Biochemist: Which surface of this actinomycete glutaredoxin does the antibody Fv cover? Here are the sequences, each chain numbered sequentially.

Target: MTAAHDTEPVRITVVDAPGCHFCEDAHEALAAMVRAGHRLEVRTIGVGSSEGRALVQRHRAALSPLVLVDGAFFSHGRLPKGKLLQLLESRPSAPAHATTAEA

Starting design: VH: EVQLVESGGGLVQPGGSLRLSCAASGFTLSSSYMHWVRQAPGKGLEWVGAIIASFGLTNYADSVKGRFTISADTSKNTAYLQMNSLRAEDTAVYYCARLDIDGDTPYFAYWGQGTLVTVSS VL: DIQMTQSPSSLSASVGDRVTITCRASQVVDYYLAWYQQKPGKAPKLLIYAADNLHSGVPSRFSGSGSGTDFTLTISSLQPEDFATYYCQQTRRLPFTFGQGTKVEIK

Predicted complex (target, then binder):
């Protein structure tokens, strides 16, 4: 099953906080990317949990939400949608068929 | 107009304590991020610490952990830096600065004018 | 912690000169880099954020470039009011560390 690497969804971790407008914006943006055909596996972790606190401390984040892509720091604060889309399109496993469906 | 005014600096002996204030006006402190930065005489800028309100956490430079505490009183729109067990190397001008954000990019556009702390026998 | 190293530590220049200051991070900071100007007895003043974005009200002779670990601040034609100390700062992760500063002096 070596083909699974080429189609494996991108793992997105969002560490969010209560009453966080940037967190709401991030979840809306990620949902829109999934609807547009991007293969994302989004996991949400509350900062109040032991795992959420550990991630914030490990990555030295200064703003909510903290966003990780495949376990690596991606952003903190307002999710930079263009930066994320560019990263997704540059990956070897990005699905090419989504582009032809738009034509 | 956004303004930040530090106060509470002065001369203190080693081992002593001092509490600095950062009075904010032109914005609401409870919806903002306040950081402390210091500068020893003739030296560069050193980040000291911050309260990260969205995560309910504080973070401090290793040089001050366990000795300094950052807090805020939102009813007075004022942030505080409590400094305990002071050492000669803590001698510096202390600034408060507001963290601003453009997208995911933090930066410090607004600074107070600073307050001098001198730790000397 | 991410260490920020500026070069040079000081320089002498004349009005009208092109001045270049470099900043290197010990780890990748992407574009999370700001430049500040500081005059004696004054608080730092923001010049550049996100590596290359000019802050509002800053003269266009100031520019920033670079990404990742290597960054440059350029003053295209030095003016009398530009004699100051300049600092870079990374804002990718806490602590938000500064470079040691570059003093620009009159030749």
């Amino acid at each position: 099953m070596t083909a699974a690497h080429d189609t494996e969804p991108v793992r997105i971790t969002v560490v969010d906080a209560p009453g966080c407008h940037f967190c709401e914006d991030a979840h809306e943006a990620l949902a829109a990317m999934v609807r547009a055909g991007h293969r994302l596996e989004v996991r949400t972790i509350g900062v109040g949990s032991s795992e959420g606190r550990a991630l914030v401390q490990r990555h030295r984040a200064a703003l909510s939400p903290l966003v990780l892509v495949d376990g690596a720091f991606f952003s903190h604060g307002r999710l930079p949608k263009g930066k994320l889309l560019q990263l997704l399109e540059s990956r070897p496993s990005a699905p090419a068929h989504a582009t032809t469906a738009e034509a | 107009e956004v303004q930040l005014v530090e106060s509470g600096g002065g001369l203190v002996q080693p081992g002593g304590s001092l509490r600095l204030s950062c009075a904010a006006s032109g914005f609401t402190l409870s919806s903002s991020y306040m950081h402390w930065v210091r500068q020893a005489p003739g030296k560069g800028l050193e980040w000291v610490g911050a309260i990260i309100a969205s995560f309910g956490l504080t973070n401090y430079a290793d040089s001050v952990k366990g000795r300094f505490t950052i807090s805020a009183d939102t009813s007075k729109n004022t942030a505080y830096l409590q400094m305990n067990s002071l050492r000669a190397e803590d001698t510096a001008v202390y600034y408060c600065a507001r963290l601003d954000i453009d997208g995911d990019t933090p930066y410090f556009a607004y600074w107070g004018q600073g307050t001098l702390v001198t730790v000397s026998s | 912690d991410i260490q920020m190293t500026q070069s040079p530590s000081s320089l002498s220049a004349s009005v009208g000169d092109r001045v270049t200051i470099t900043c290197r991070a010990s780890q990748v900071v992407d574009y999370y880099l700001a430049w500040y100007q500081q005059k004696p007895g004054k608080a730092p003043k923001l010049l550049i954020y996100a590596a290359d974005n000019l802050h509002s009200g800053v003269p266009s002779r100031f520019s920033g470039s670079g990404s990742g670990t290597d960054f440059t601040l350029t003053i295209s034609s030095l003016q009398p009011e530009d004699f100051a100390t300049y600092y870079c700062q990374q804002t990718r992760r806490l602590p938000f560390t500064f470079g040691q500063g570059t003093k620009v002096e009159i030749k």

Structural biologist: It covers the target loop from R60 to S64, the strand from F73 to H76, and nearby residues including V56, P80 and K83. VH Y33, L99, I101 and P106 surround target L63, while VL L94 and F96 lie against target A62. At the edges, VL D1 and D30 form salt bridges with target R60 and K83. All the structures and effects we discuss are computed, and none has been confirmed by experiment.

Biochemist: Each variant builds on the reference, the best design so far. What does VH D102L do?

Structural biologist: It is predicted to boost binding, and this variant becomes the reference. Neither aspartate nor leucine makes steady target contact from this CDR-H3 position, so the effect is probably indirect. Elsewhere, VH Y33 gains contact with target A62 and a hydrogen bond to the S64 backbone, while VL R93 loses its bond to the R58 backbone.

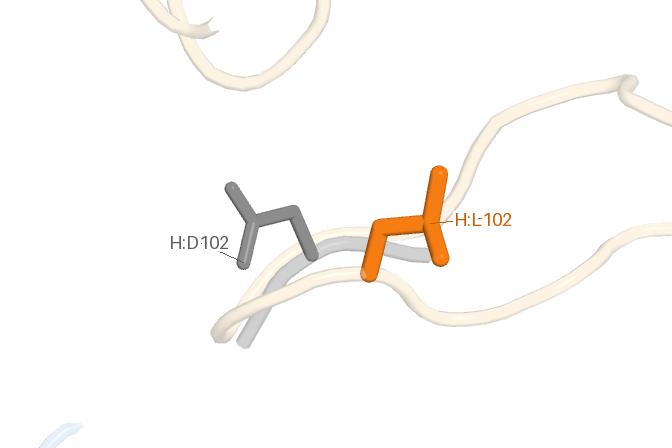
VH D102L, with no target residue near enough to draw; close-ups show old side chains in gray, new ones in orange and target residues in blue. Only one of the repeated predictions is pictured each time, with dashes for its possible hydrogen bonds; a bond that most other predictions lack is treated as absent in the text.

Biochemist: What about VH Y33S with VL L94Y?

Structural biologist: That pair is expected to reduce affinity sharply. In the reference, VH Y33 rests against target A62 and L63 and hydrogen-bonds to S64, while VL L94 lines R60, A61 and A62. Serine gives up the ring and tyrosine may crowd the loop, but the variant cannot be placed reliably, so its contacts are unknown.

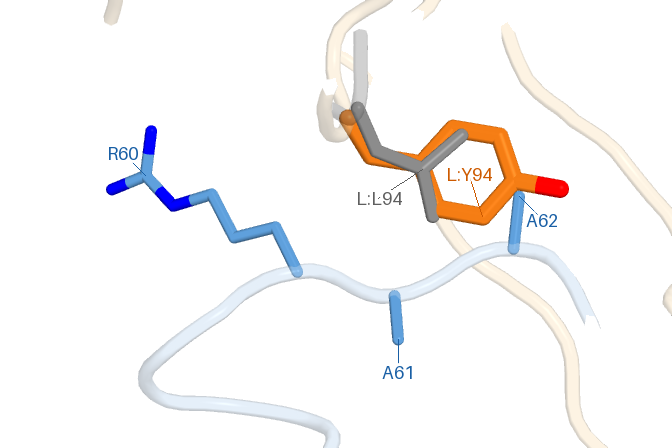
VL L94Y beside target R60, A61 and A62.

Biochemist: And VH Y33M with VL L94W?

Structural biologist: This is also computed to be highly unfavorable, with no dependable binding mode. Both new side chains are hydrophobic, but methionine lacks tyrosine's hydroxyl, and tryptophan is much bulkier than leucine. Either could be responsible.

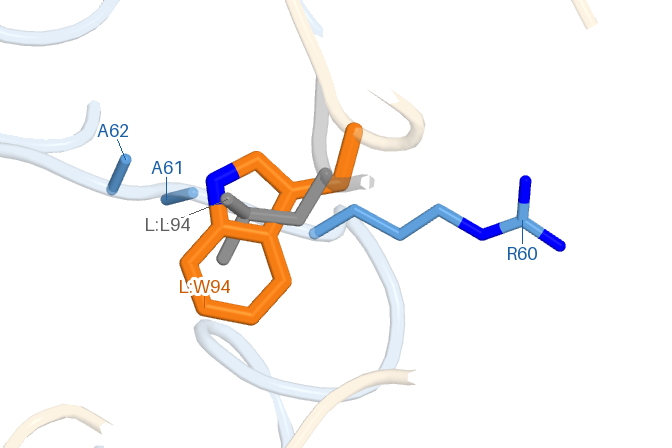
VL L94W with target R60, A61 and A62.

Biochemist: How do VH Y33E, VH D104L and VL Y31W fare together?

Structural biologist: The variant is expected to be a far weaker binder, and its placement is uncertain. VH D104 normally meets target P80, and VL Y31 meets K83. Glutamate at VH 33 would put a charge beside nonpolar target L63, a plausible cost, though the substitutions cannot be separated.

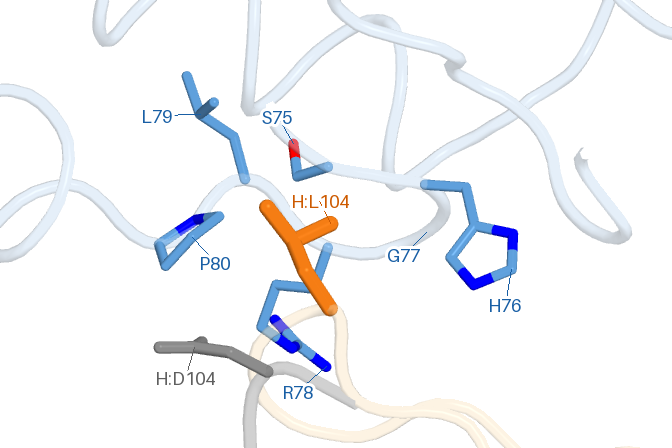
VH D104L near target S75 to P80, with the variant overlaid on the reference pose.

Biochemist: What happens with VL L94S alone?

Structural biologist: It is predicted to diminish binding greatly, and the complex is no longer modelled convincingly. This isolates one position. The leucine's backbone hydrogen-bonds to the backbone of target R60, which serine could also do in principle. I infer that the side chain's fit against R60, A61 and A62 holds this part of CDR-L3 in place.

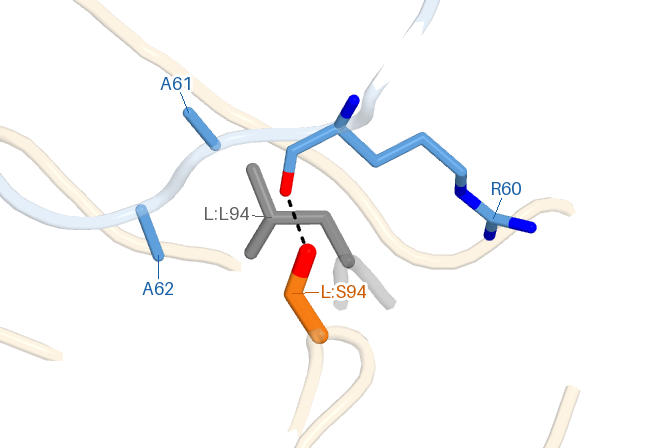
VL L94S next to target R60, A61 and A62.

Biochemist: Take VH L57I, VH P106V and VL L94D.

Structural biologist: Together they are computed to be strongly unfavorable, leaving the docking unresolved. In the reference, VH L57 touches target R53 and VH P106 touches L63. Aspartate at VL 94 might seem suited to target R60, but it removes the leucine's nonpolar surface, which could be enough to explain the result.

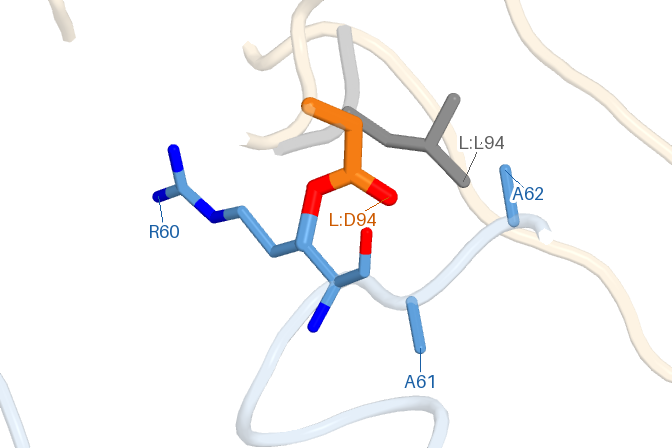
VL L94D alongside target R60, A61 and A62.

Biochemist: And VH I101L, VH D104E and VL L94A?

Structural biologist: A large reduction in affinity is expected, again without a trustworthy structure. The VH substitutions are conservative, altering side chains that meet target F22, L63 and P80. Alanine at VL 94 stays nonpolar but is probably too short to cover the loop, consistent with the serine result.

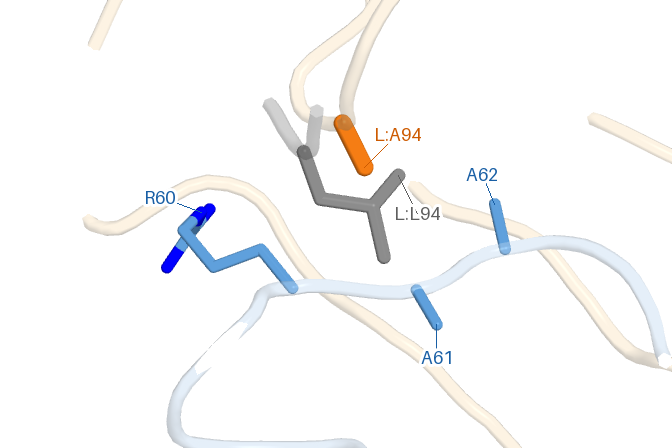
VL L94A facing target R60, A61 and A62.

Biochemist: What of VH Y33M, VH L57I and VL P95G?

Structural biologist: They are predicted to diminish binding severely, and no clear arrangement emerges even with VL L94 retained. VL P95 only grazes target R60, but glycine could loosen the loop that presents the leucine. Losing the VH Y33 ring beside target L63, or reshaping VH 57 beside R53, might also contribute.

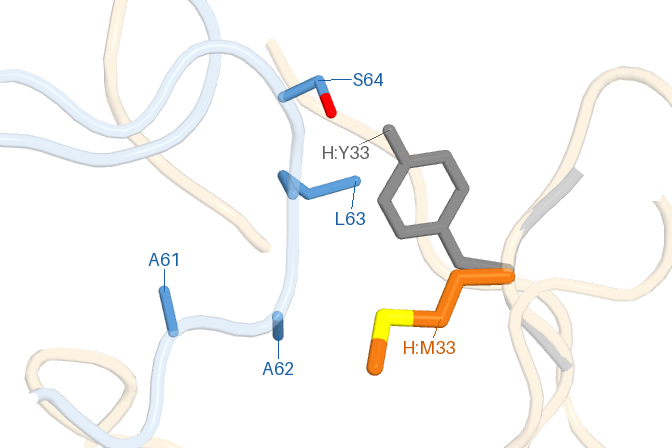
VH Y33M near target A61 to S64, with the variant superimposed on the reference pose.

Biochemist: Suppose VL R92Y and R93Y come together.

Structural biologist: Expect a much weaker binder, whose position on the target is in doubt. VL R92 lies against target F73 and hydrogen-bonds through its backbone to H76, while VL R93 runs alongside target R60. Tyrosines remove positive charge near that arginine, but their rigid rings may fit less well than the long, flexible side chains.

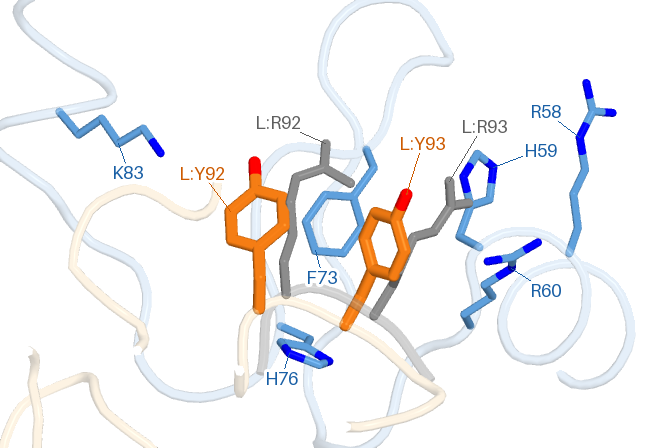
VL R92Y and R93Y among target R58, H59, R60, F73, H76 and K83.

Biochemist: How about VH L57Y with VL Y31D?

Structural biologist: This pair is expected to enhance affinity and is carried into the reference. VH 57 trades contact with target R53 for contact with V56 and a hydrogen bond to the A61 backbone, which suits tyrosine's ring and hydroxyl. VL D31 only brushes target K83, where the tyrosine had rested, but offers a complementary charge. VL Y32 also gains a hydrogen bond to the target H76 backbone. Neither substitution can take sole credit.

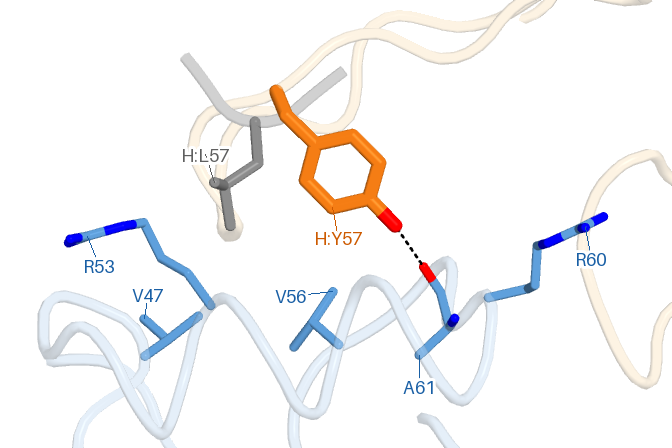
VH L57Y with target V47, R53, V56, R60 and A61.

Biochemist: What do VL Y32F and R93L do?

Structural biologist: They are computed to be very unfavorable, and the Fv cannot be positioned with confidence. VL Y32 contacts target F73 and H76, and phenylalanine lacks the hydroxyl for its bond to the H76 backbone. Leucine likewise cannot reproduce the side-chain bond that VL R93 makes to the target R58 backbone in this reference. Either loss could matter.

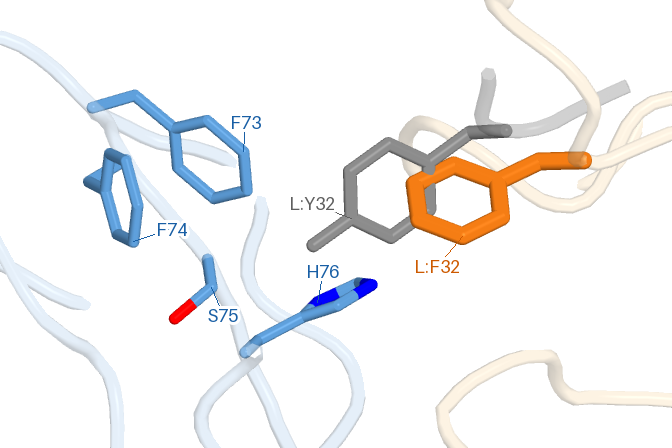
VL Y32F beside target F73 to H76.

Biochemist: And VH S54W, VH L99I and VL P95D?

Structural biologist: That combination is predicted to diminish binding, though less drastically. VH S54 skims target A17, V47 and S64, whereas tryptophan finds no steady partner. VH I99 keeps the contact with target L63, and VL D95 gains a salt bridge with R60. The contacts do not explain the decline well; losing proline's rigidity may offset the new charge pair.

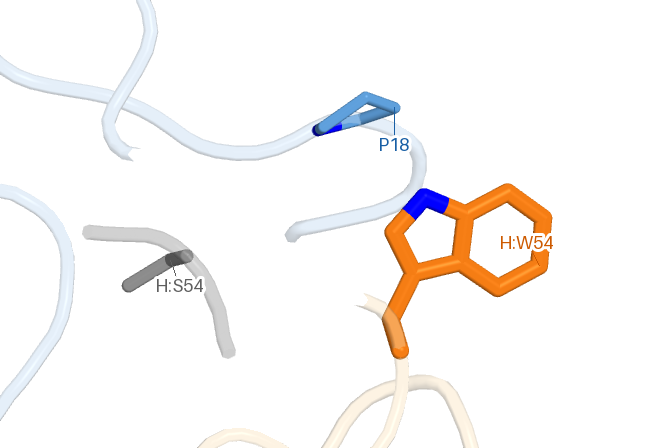
VH S54W near target P18, with the reference binder overlaid on the variant's pose.

Biochemist: What about VH I52L, I101V and T105G?

Structural biologist: This variant is expected to be a stronger binder and takes over as the reference. VH L52 touches target A62 more lightly than isoleucine does, V101 keeps the contacts with F22 and L63, and G105 comes just within reach of L63 and H76. VH D104 gains a backbone-to-backbone hydrogen bond with target R78, and VH P106 meets H76 as VL F96 loses it. Smaller side chains may let CDR-H3 settle closer, though no substitution is isolated.

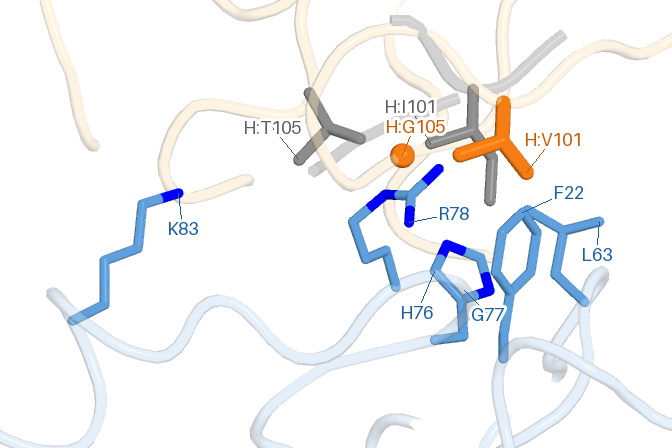
VH I101V and T105G with target F22, L63, H76, G77, R78 and K83.

Biochemist: How does VH Y57R fare with VL Y32V and F96N?

Structural biologist: Affinity is expected to fall steeply, and no reliable complex is predicted. Aromatic rings disappear across the interface: VH Y57 from target V56 and Q57, VL Y32 from F73 and H76, and VL F96 from A62. Charged, shorter or polar replacements probably cover these surfaces poorly.

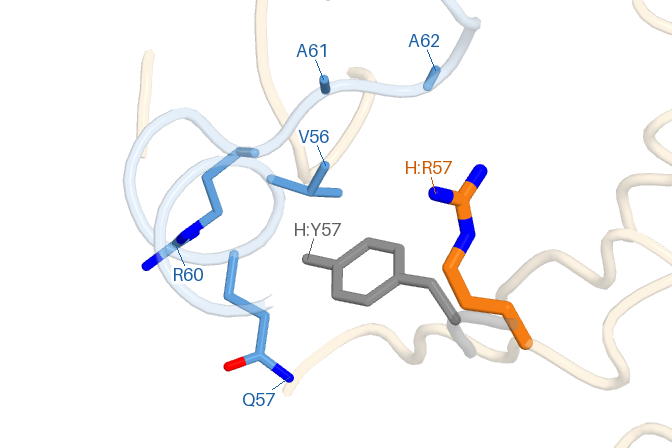
VH Y57R near target V56, Q57, R60, A61 and A62, with the variant laid over the reference pose.

Biochemist: And VH Y33L, VL R92K and VL F96I?

Structural biologist: The set is computed to be strongly unfavorable. VH L33 still touches target L63 and VL K92 still touches F73, but VL I96 loses the phenylalanine's contact with A62. The backbone bond between VH D104 and target R78 also disappears. Keeping a side chain's general character seems insufficient when its shape changes.

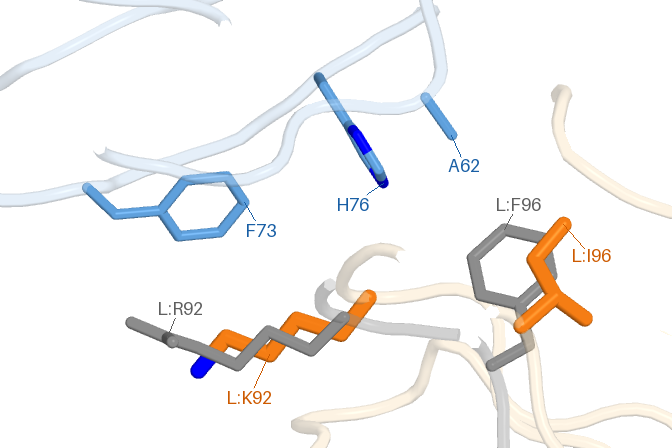
VL R92K and F96I with target A62, F73 and H76.

Biochemist: What comes of VH G103D, D104W and P106Q?

Structural biologist: They are predicted to diminish binding greatly. The binder shifts, and the backbone hydrogen bonds from VH 103 and 104 to target R78 are lost. VH W104 only skims target F22 and R78. VH Q106 reaches the R78 backbone, but VH V101 leaves target L63, VL Y32 leaves F73, and VL D1 loses its salt bridge with R60. The larger side chains probably disrupt the close fit of CDR-H3.

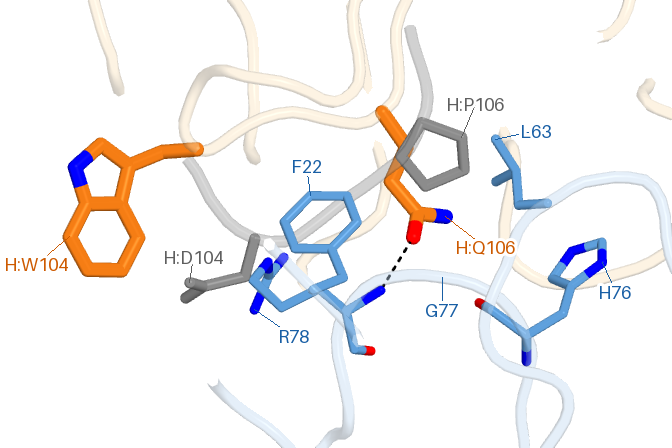
VH P106Q and D104W near target F22, L63, H76, G77 and R78, with the reference binder overlaid on the variant's pose.

Biochemist: Which design is best overall?

Structural biologist: The one carrying VH I52L, L57Y, I101V, D102L and T105G with VL Y31D. It is expected to be a far stronger binder than the starting design, and its interface is modelled with confidence.

Final design: VH: EVQLVESGGGLVQPGGSLRLSCAASGFTLSSSYMHWVRQAPGKGLEWVGAILASFGYTNYADSVKGRFTISADTSKNTAYLQMNSLRAEDTAVYYCARLDVLGDGPYFAYWGQGTLVTVSS VL: DIQMTQSPSSLSASVGDRVTITCRASQVVDDYLAWYQQKPGKAPKLLIYAADNLHSGVPSRFSGSGSGTDFTLTISSLQPEDFATYYCQQTRRLPFTFGQGTKVEIK

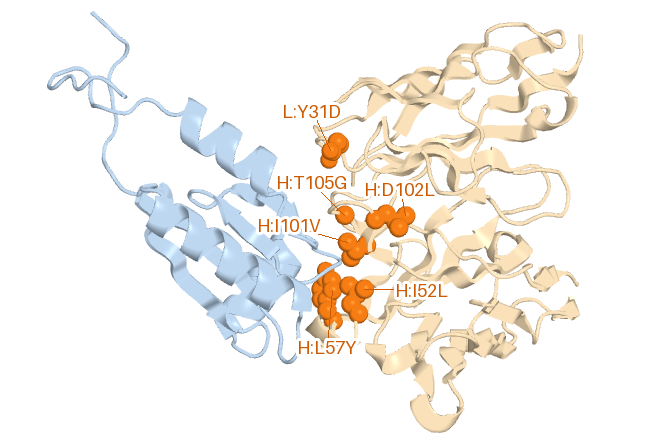
The whole final complex, with the target pale blue, the binder pale orange and side chains that differ from the start as orange spheres.

Biochemist: So what does this target want from a binder?

Structural biologist: The predictions favor a close nonpolar fit around target A62 and L63, supplied by VH Y33, F55, L99, V101 and P106 and by VL L94 and F96. The clearest case is leucine at VL 94, where serine alone is computed to be highly unfavorable.

Around that core, they favor tyrosines at VH 57 for target V56 and at VL 32 for F73 and H76, with VL R92 and R93 retained beside F73 and R60. A compact, glycine-containing CDR-H3 brings its backbone to target R78, and VL D1 and D31 form salt bridges with R60 and K83.

They argue against replacing VL L94, removing the interface's aromatic rings, or adding bulk to CDR-H3 near target R78. The latter two lessons rest on combined substitutions, so they are less certain for any single position.